The target was a PaREP1 family protein from Vulcanisaeta.

Target sequence: MSSMNELIKELRINEVINALITAFKAGNRDYVSSATELLHEEFTYTVSESIELTGDTLKRASILYALYCLSLGILRLMNNEDLTINPIELLRTSVDNGDLSGLTQSLITASALLIKGDESWIKDFNELIQVVNNELFRRILSSFLEVIRVVKTVNP

Starting minibinder sequence: GDEELFFKLFEIASKLHEEAAEMAEKFKELAENLSIVSFLFDPIQSVYNQYKNGKMGLEKALDLMEKFFPKFEKNFNIMLKKYEELEAKS

Predicted complex (target, then binder):
């Protein structure tokens, strides 16, 4: 059996997501918190090791960042935090302004909604990606599309 | 010493990141540059937080800061040059 650290380093997306959802359902906050830290560590390492943030390095960093947002969304649910922010309205504004902090908060909120089974925002998310010109944000959002697909598969 | 250098580099990076946000508020053309600068600032913020929370020692924290800061600064300077060109045209 592979540890969470090994799954993350090998970018075994389905297995990482399945482990996070399993931990969520079991109420294992320490596991989700530890995985969140490992995801961000691997993201940070990936950025630090690249001479340029392009190609395969950008793709890897973007996937890790999307998984990090998912894990934070799961923690938000475990902490019983309110989900009243419309993630798509925040996302649209953040993309227009190059606001990574806003992007992150929108994806955390979207992740929490997704885990709860609220998919009302996904159509607007798909439409927004089609018009994003910011290459970095498009890569992160495309990675988050894969996260959505996997979550729907392992948590129908 | 080393701790003073570490905090100074973080203080500088944090101030430059705030300036980048201000530049992008003025010119929408800089939004993509801001996103890159912020993406490179995220590891800098993370190392600072880990040191402050006792999860990372000073030697490692300074080593990582010295790896991240030049990449962050290079991209900030690219953004600043574009900002100056946009200001000259306006």
């Amino acid at each position: 059996m592979s540890s969470m650290n090994e799954l993350i380093k090998e970018l075994r997306i389905n297995e990482v997501i399945n482990a996070l959802i399993t931990a969520f359902k079991a109420g294992n906050r320490d596991y989700v918190s530890s995985a969140t830290e490992l995801l961000h560590e691997e993201f940070t390492y990936t950025v630090s090791e690249s001479i340029e943030l392009t190609g395969d390095t950008l793709k890897r960093a973007s996937i890790l960042y999307a998984l990090y947002c998912l894990s934070l969304g799961i923690l938000r649910l475990m902490n019983n935090e309110d989900l009243t922010i419309n993630p798509i309205e925040l996302l649209r504004t953040s993309v227009d302004n190059g606001d990574l902090s806003g992007l992150t908060q929108s994806l955390i909120t979207a992740s929490a909604l997704l885990i709860k089974g609220d998919e009302s925002w996904i159509k607007d998310f798909n439409e927004l990606i089609q018009v994003v010109n910011n290459e970095l944000f498009r890569r992160i959002l495309s990675s988050f599309l894969e996260v959505i697909r996997v979550v729907k598969t392992v948590n129908p | 010493g080393d701790e003073e250098l570490f905090f100074k580099l973080f203080e500088i990076a944090s101030k430059l990141h705030e300036e980048a946000a201000e530049m992008a508020e003025k010119f929408k053309e800089l939004a993509e540059n801001l996103s890159i600068v912020s993406f490179l600032f995220d590891p800098i913020q993370s190392v600072y937080n880990q040191y402050k929370n006792g999860k990372m020692g000073l030697e490692k924290a300074l080593d990582l800061m010295e790896k991240f800061f030049p990449k962050f600064e290079k991209n900030f300077n690219i953004m600043l040059k574009k900002y100056e060109e946009l200001e000259a045209k306006s």

Every structure and outcome here was computed, so statements about binding describe the predicted quality of the interface, with no experiment behind them.

## Mutant 1: S35L and F39M

We began with two edits on the binder's second helix. Ser35 rested against target Gly98 and Phe137 and hydrogen-bonded to Asn134, while Phe39 reached into a hydrophobic patch that included target Phe43, Tyr65, Leu100 and Leu136.

Predicted affinity fell, and the start remained the parent sequence. Leu35 found nonpolar neighbours but gave up the hydrogen bond, and Met39 kept only target Phe43 and Leu100. Either loss could have been responsible.

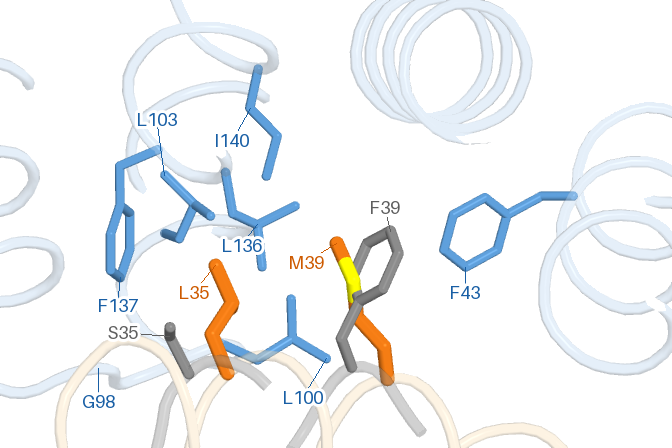
S35L and F39M near target Phe43, Leu100 and Phe137, with old side chains gray, new ones orange and target residues blue. Only one of the repeated predictions is pictured each time, with dashes for its possible hydrogen bonds; the text goes by what most predictions agree on, which may be fewer bonds.

## Mutant 2: F68Y

On the binder's third helix, Phe68 lay against target Thr44 and Ser48. Adding a hydroxyl was predicted to be neutral, and the edit was not kept. Tyr68 stayed on Ser48 but left Thr44, so the hydroxyl seemed to offer nothing useful.

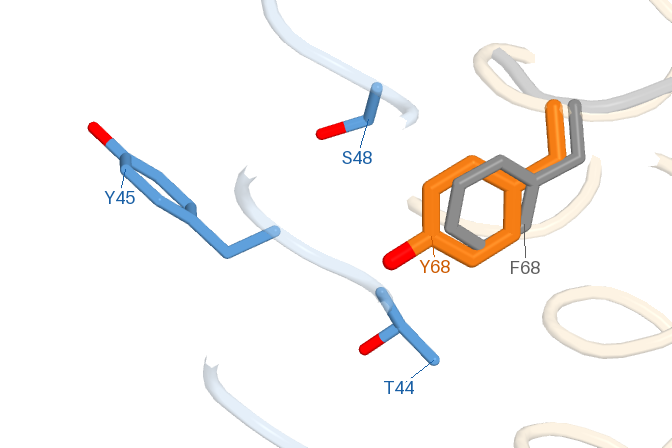
F68Y beside target Thr44, Tyr45 and Ser48.

## Mutant 3: D42H and P43Q

Back on helix 2, binder Asp42 hydrogen-bonded to target His40, and binder Pro43 touched target Val47.

With both replaced, predicted binding was much weaker. His42 still bonded to His40, and Gln43 bonded to target Thr44, but binder Lys71 lost its hydrogen bonds to the backbone of target Val47 and Ser48. Perhaps the larger side chains shifted how the binder sat.

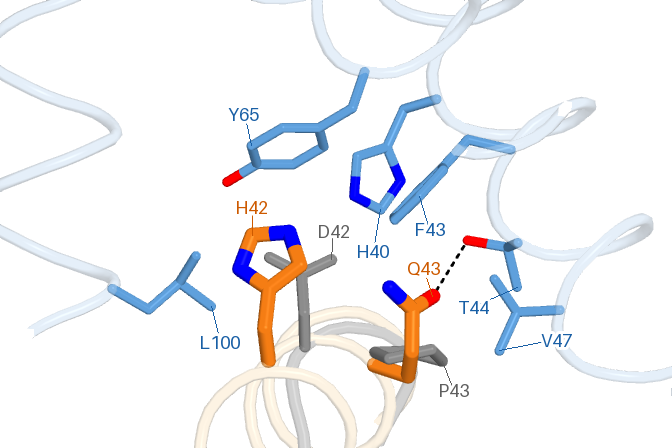
D42H and P43Q among target His40, Phe43, Thr44 and Val47.

## Mutant 4: A31L

This edit enlarged Ala31, a helix 2 residue that sat against target Asn97. Predicted affinity fell sharply. Leu31 reached no new partner, and binder Ser35 lost touch with target Gly98, suggesting there was little room beside this target loop.

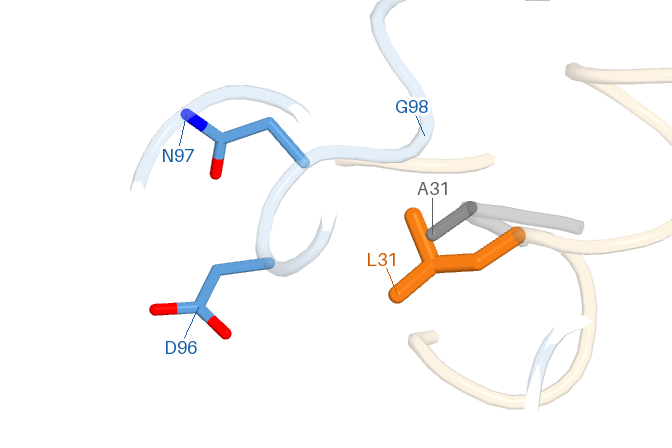
A31L next to target Asp96, Asn97 and Gly98.

## Mutant 5: S35N

Here binder Ser35, the partner of target Gly98, Asn134 and Phe137, became a longer residue that was still polar. The predicted effect was strongly negative. Asn35 could not be placed reliably, so its contacts offered no explanation, though a poor fit for the amide was plausible.

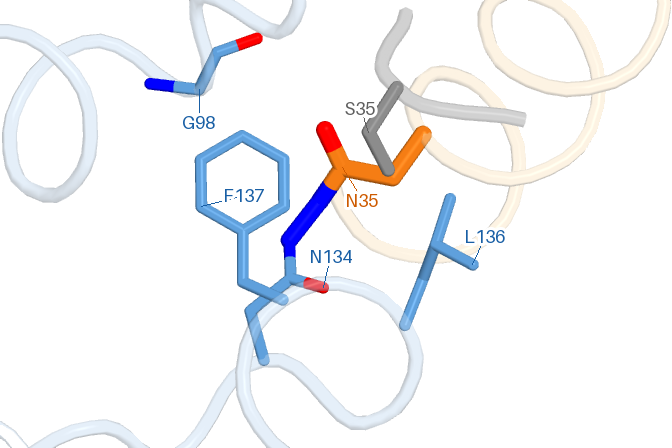
S35N with target Gly98, Asn134, Leu136 and Phe137.

## Mutant 6: F39I

Binder Phe39 spread its ring across target Phe43, Leu53, Ala61, Tyr65, Leu100, Leu136 and Ile140. What would isoleucine do there?

Predicted affinity rose, and this mutant became the parent sequence. Ile39 touched only Phe43, Leu100 and Leu136, so wider contact was not the explanation. A compact, branched side chain may simply have settled into the patch more comfortably.

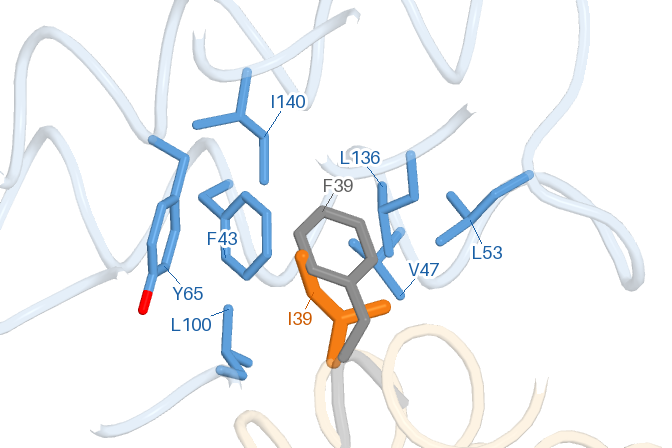
F39I amid target Phe43, Tyr65, Leu100 and Leu136.

## Mutant 7: I39L and D42S

Next, the binder's new Ile39, on target Phe43, Leu100 and Leu136, was edited together with Asp42, the hydrogen-bond partner of target His40.

The pair was predicted to be highly deleterious. Leu39 kept the same neighbours, whereas Ser42 only grazed His40 and Phe43. That made the lost hydrogen bond the likelier cause, although neither edit was tested alone.

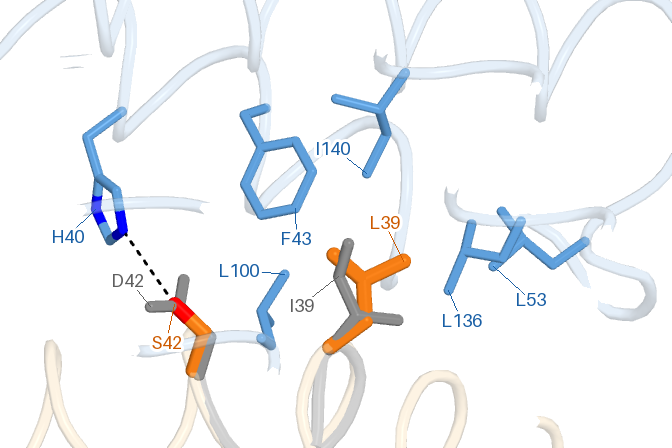
I39L and D42S near target His40, Phe43, Leu100 and Leu136.

## Mutant 8: E32I

Glu32, on binder helix 2, leaned on target Asn134 and hydrogen-bonded to the backbone of Glu135. With isoleucine in its place, predicted affinity was far lower. Ile32 still met Asn134, but its side chain could not hydrogen-bond and probably suited this polar spot poorly.

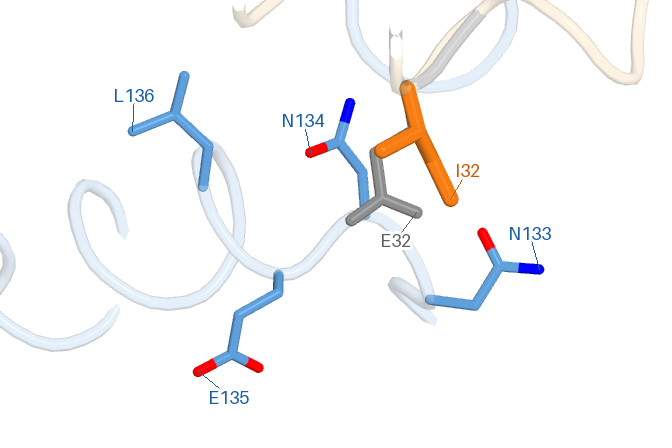
E32I alongside target Asn133, Asn134 and Glu135.

## Mutant 9: K74V

Lys74, on binder helix 3, just brushed target Ile51 and Glu52. Valine left predicted binding about the same, and the parent sequence stood. Val74 made no lasting contact, but there had apparently been little to lose.

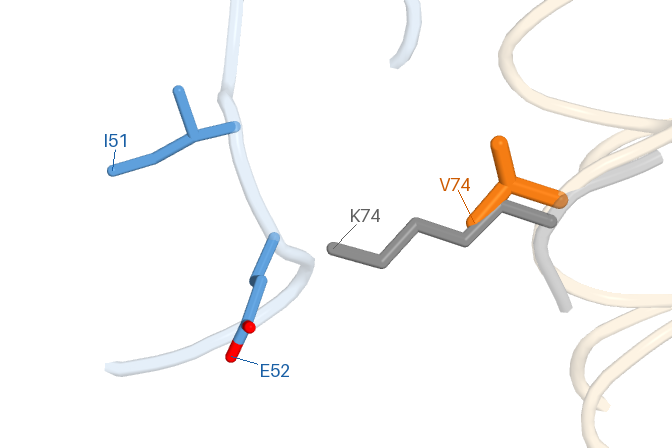
K74V near target Ile51 and Glu52.

## Mutant 10: S35D

We returned to binder Ser35, lodged by target Gly98 and Phe137 and bonded to Asn134, this time with aspartate. Predicted affinity dropped steeply. The position of Asp35 was too uncertain to interpret, though burying a charge near Phe137 would presumably have been costly.

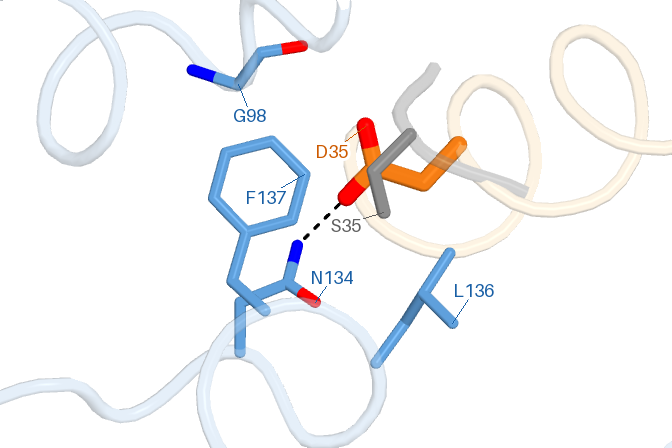
S35D among target Gly98, Asn134, Leu136 and Phe137.

## Mutant 11: L40I and S46F

Both of these helix 2 residues were only marginally in contact, Leu40 with target Val47 and Ser46 with target His40.

The predicted effect was positive, and both edits entered the parent sequence. Ile40 had no consistent partner, but Phe46 lay across target His40, Glu41 and Thr44. Elsewhere, binder Pro43 gained packing and Lys60 bonded to target Tyr45, while binder Glu32 and Lys71 lost their bonds to the backbones of target Glu135 and Val47, respectively. The ring's coverage of the target helix probably helped, but its effect was never separated from that of L40I.

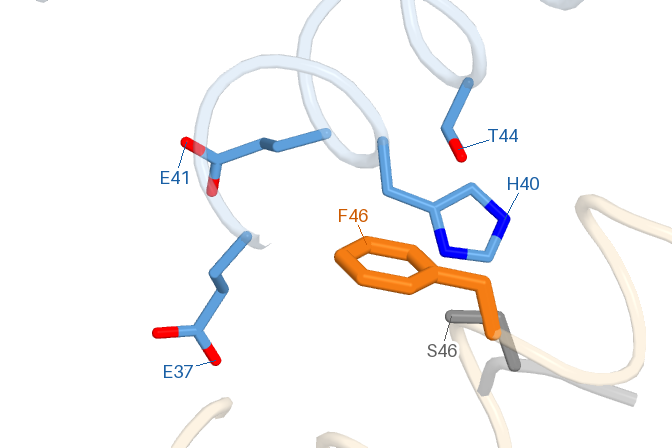
S46F beside target Glu37, His40, Glu41 and Thr44.

## Mutant 12: F68L

By now binder Phe68 touched target Thr44, Val47 and Ser48. Swapping it for leucine made predicted binding stronger, and the edit was carried forward.

Leu68 kept Val47 and Ser48, while binder Lys67 came against Ser48 and binder Lys71 bonded to that serine's backbone. The smaller side chain may have let helix 3 nestle closer than phenylalanine or tyrosine allowed.

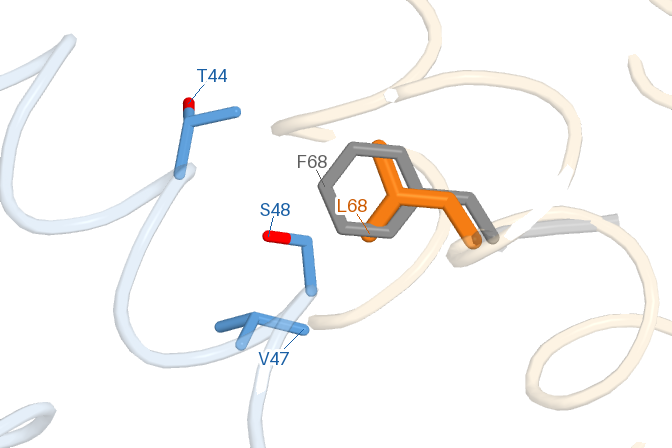
F68L against target Thr44, Val47 and Ser48.

## Mutant 13: S35T

This edit added a methyl group to binder Ser35, which still engaged target Gly98, Asn134 and Phe137. It was predicted to be neutral and was not adopted.

Thr35 preserved the Asn134 hydrogen bond, added another to the Gly98 backbone and touched target Leu136, although binder Lys67 and Lys74 lost contacts. Set against leucine, asparagine and aspartate, this suggested that the site preferred a small residue with a hydroxyl.

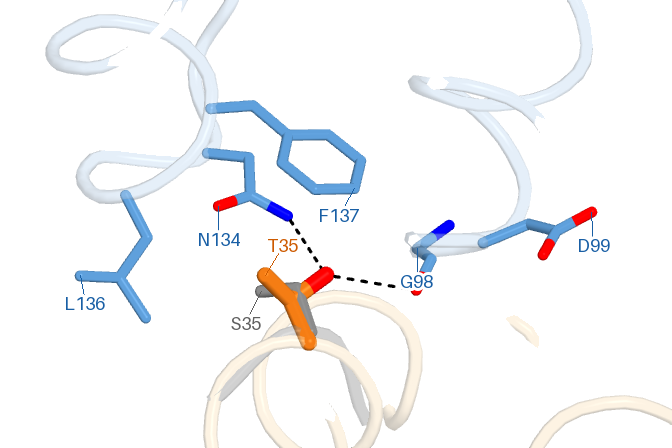
S35T with target Gly98, Asn134, Leu136 and Phe137.

## Mutant 14: K74N

In the current parent sequence, binder Lys74 formed a salt bridge with target Glu52. With asparagine there, predicted affinity hardly moved, and lysine stayed. Asn74 found no stable partner, so the bridge seemed to have contributed little, as is common for charge pairs exposed to water.

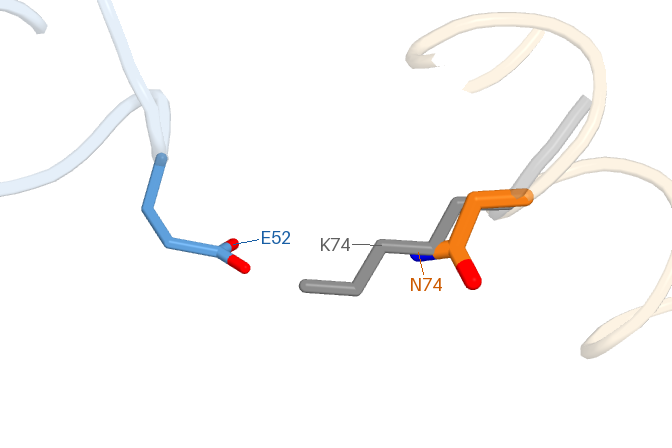
K74N near target Glu52.

## Mutant 15: Q50A

Gln50, on binder helix 2, rested on target Glu37. Trimming it to alanine had a negligible predicted effect, and the parent sequence was retained. Ala50 no longer held that contact, which was apparently dispensable.

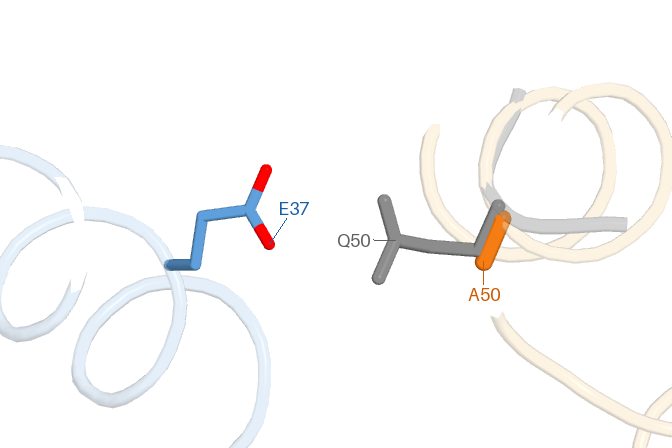
Q50A near target Glu37.

## The best design and its lessons

The best design overall was mutant 12, carrying F39I, L40I, S46F and F68L. Its interface was modelled with confidence, and its predicted binding was far stronger than that of the start.

Final sequence: GDEELFFKLFEIASKLHEEAAEMAEKFKELAENLSIVSIIFDPIQFVYNQYKNGKMGLEKALDLMEKLFPKFEKNFNIMLKKYEELEAKS

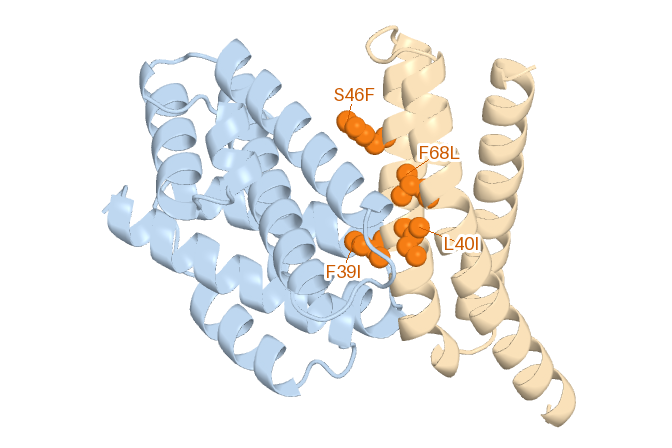
The final complex, with the target pale blue, the binder pale orange and side chains that differ from the start as orange spheres.

So what did this target want? Along binder helix 2, the predictions favored isoleucine at 39 for the hydrophobic patch of target Phe43, Leu100 and Leu136, and phenylalanine at 46, tested only alongside Ile40, over target His40, Glu41 and Thr44. On helix 3, they favored leucine over an aromatic ring at 68, facing target Val47 and Ser48.

They also favored small residues near target Asn97 and Gly98, with alanine at 31 and serine or threonine at 35. Glutamate suited 32, and the paired edits argued, less directly, for keeping binder Asp42 and Pro43. Positions 50 and 74 tolerated the edits tried. The things to avoid, by these predictions, were bulk at 31, a hydrophobic residue like isoleucine at 32, anything larger than threonine or charged at 35, and probably the loss of the hydrogen bond to target His40.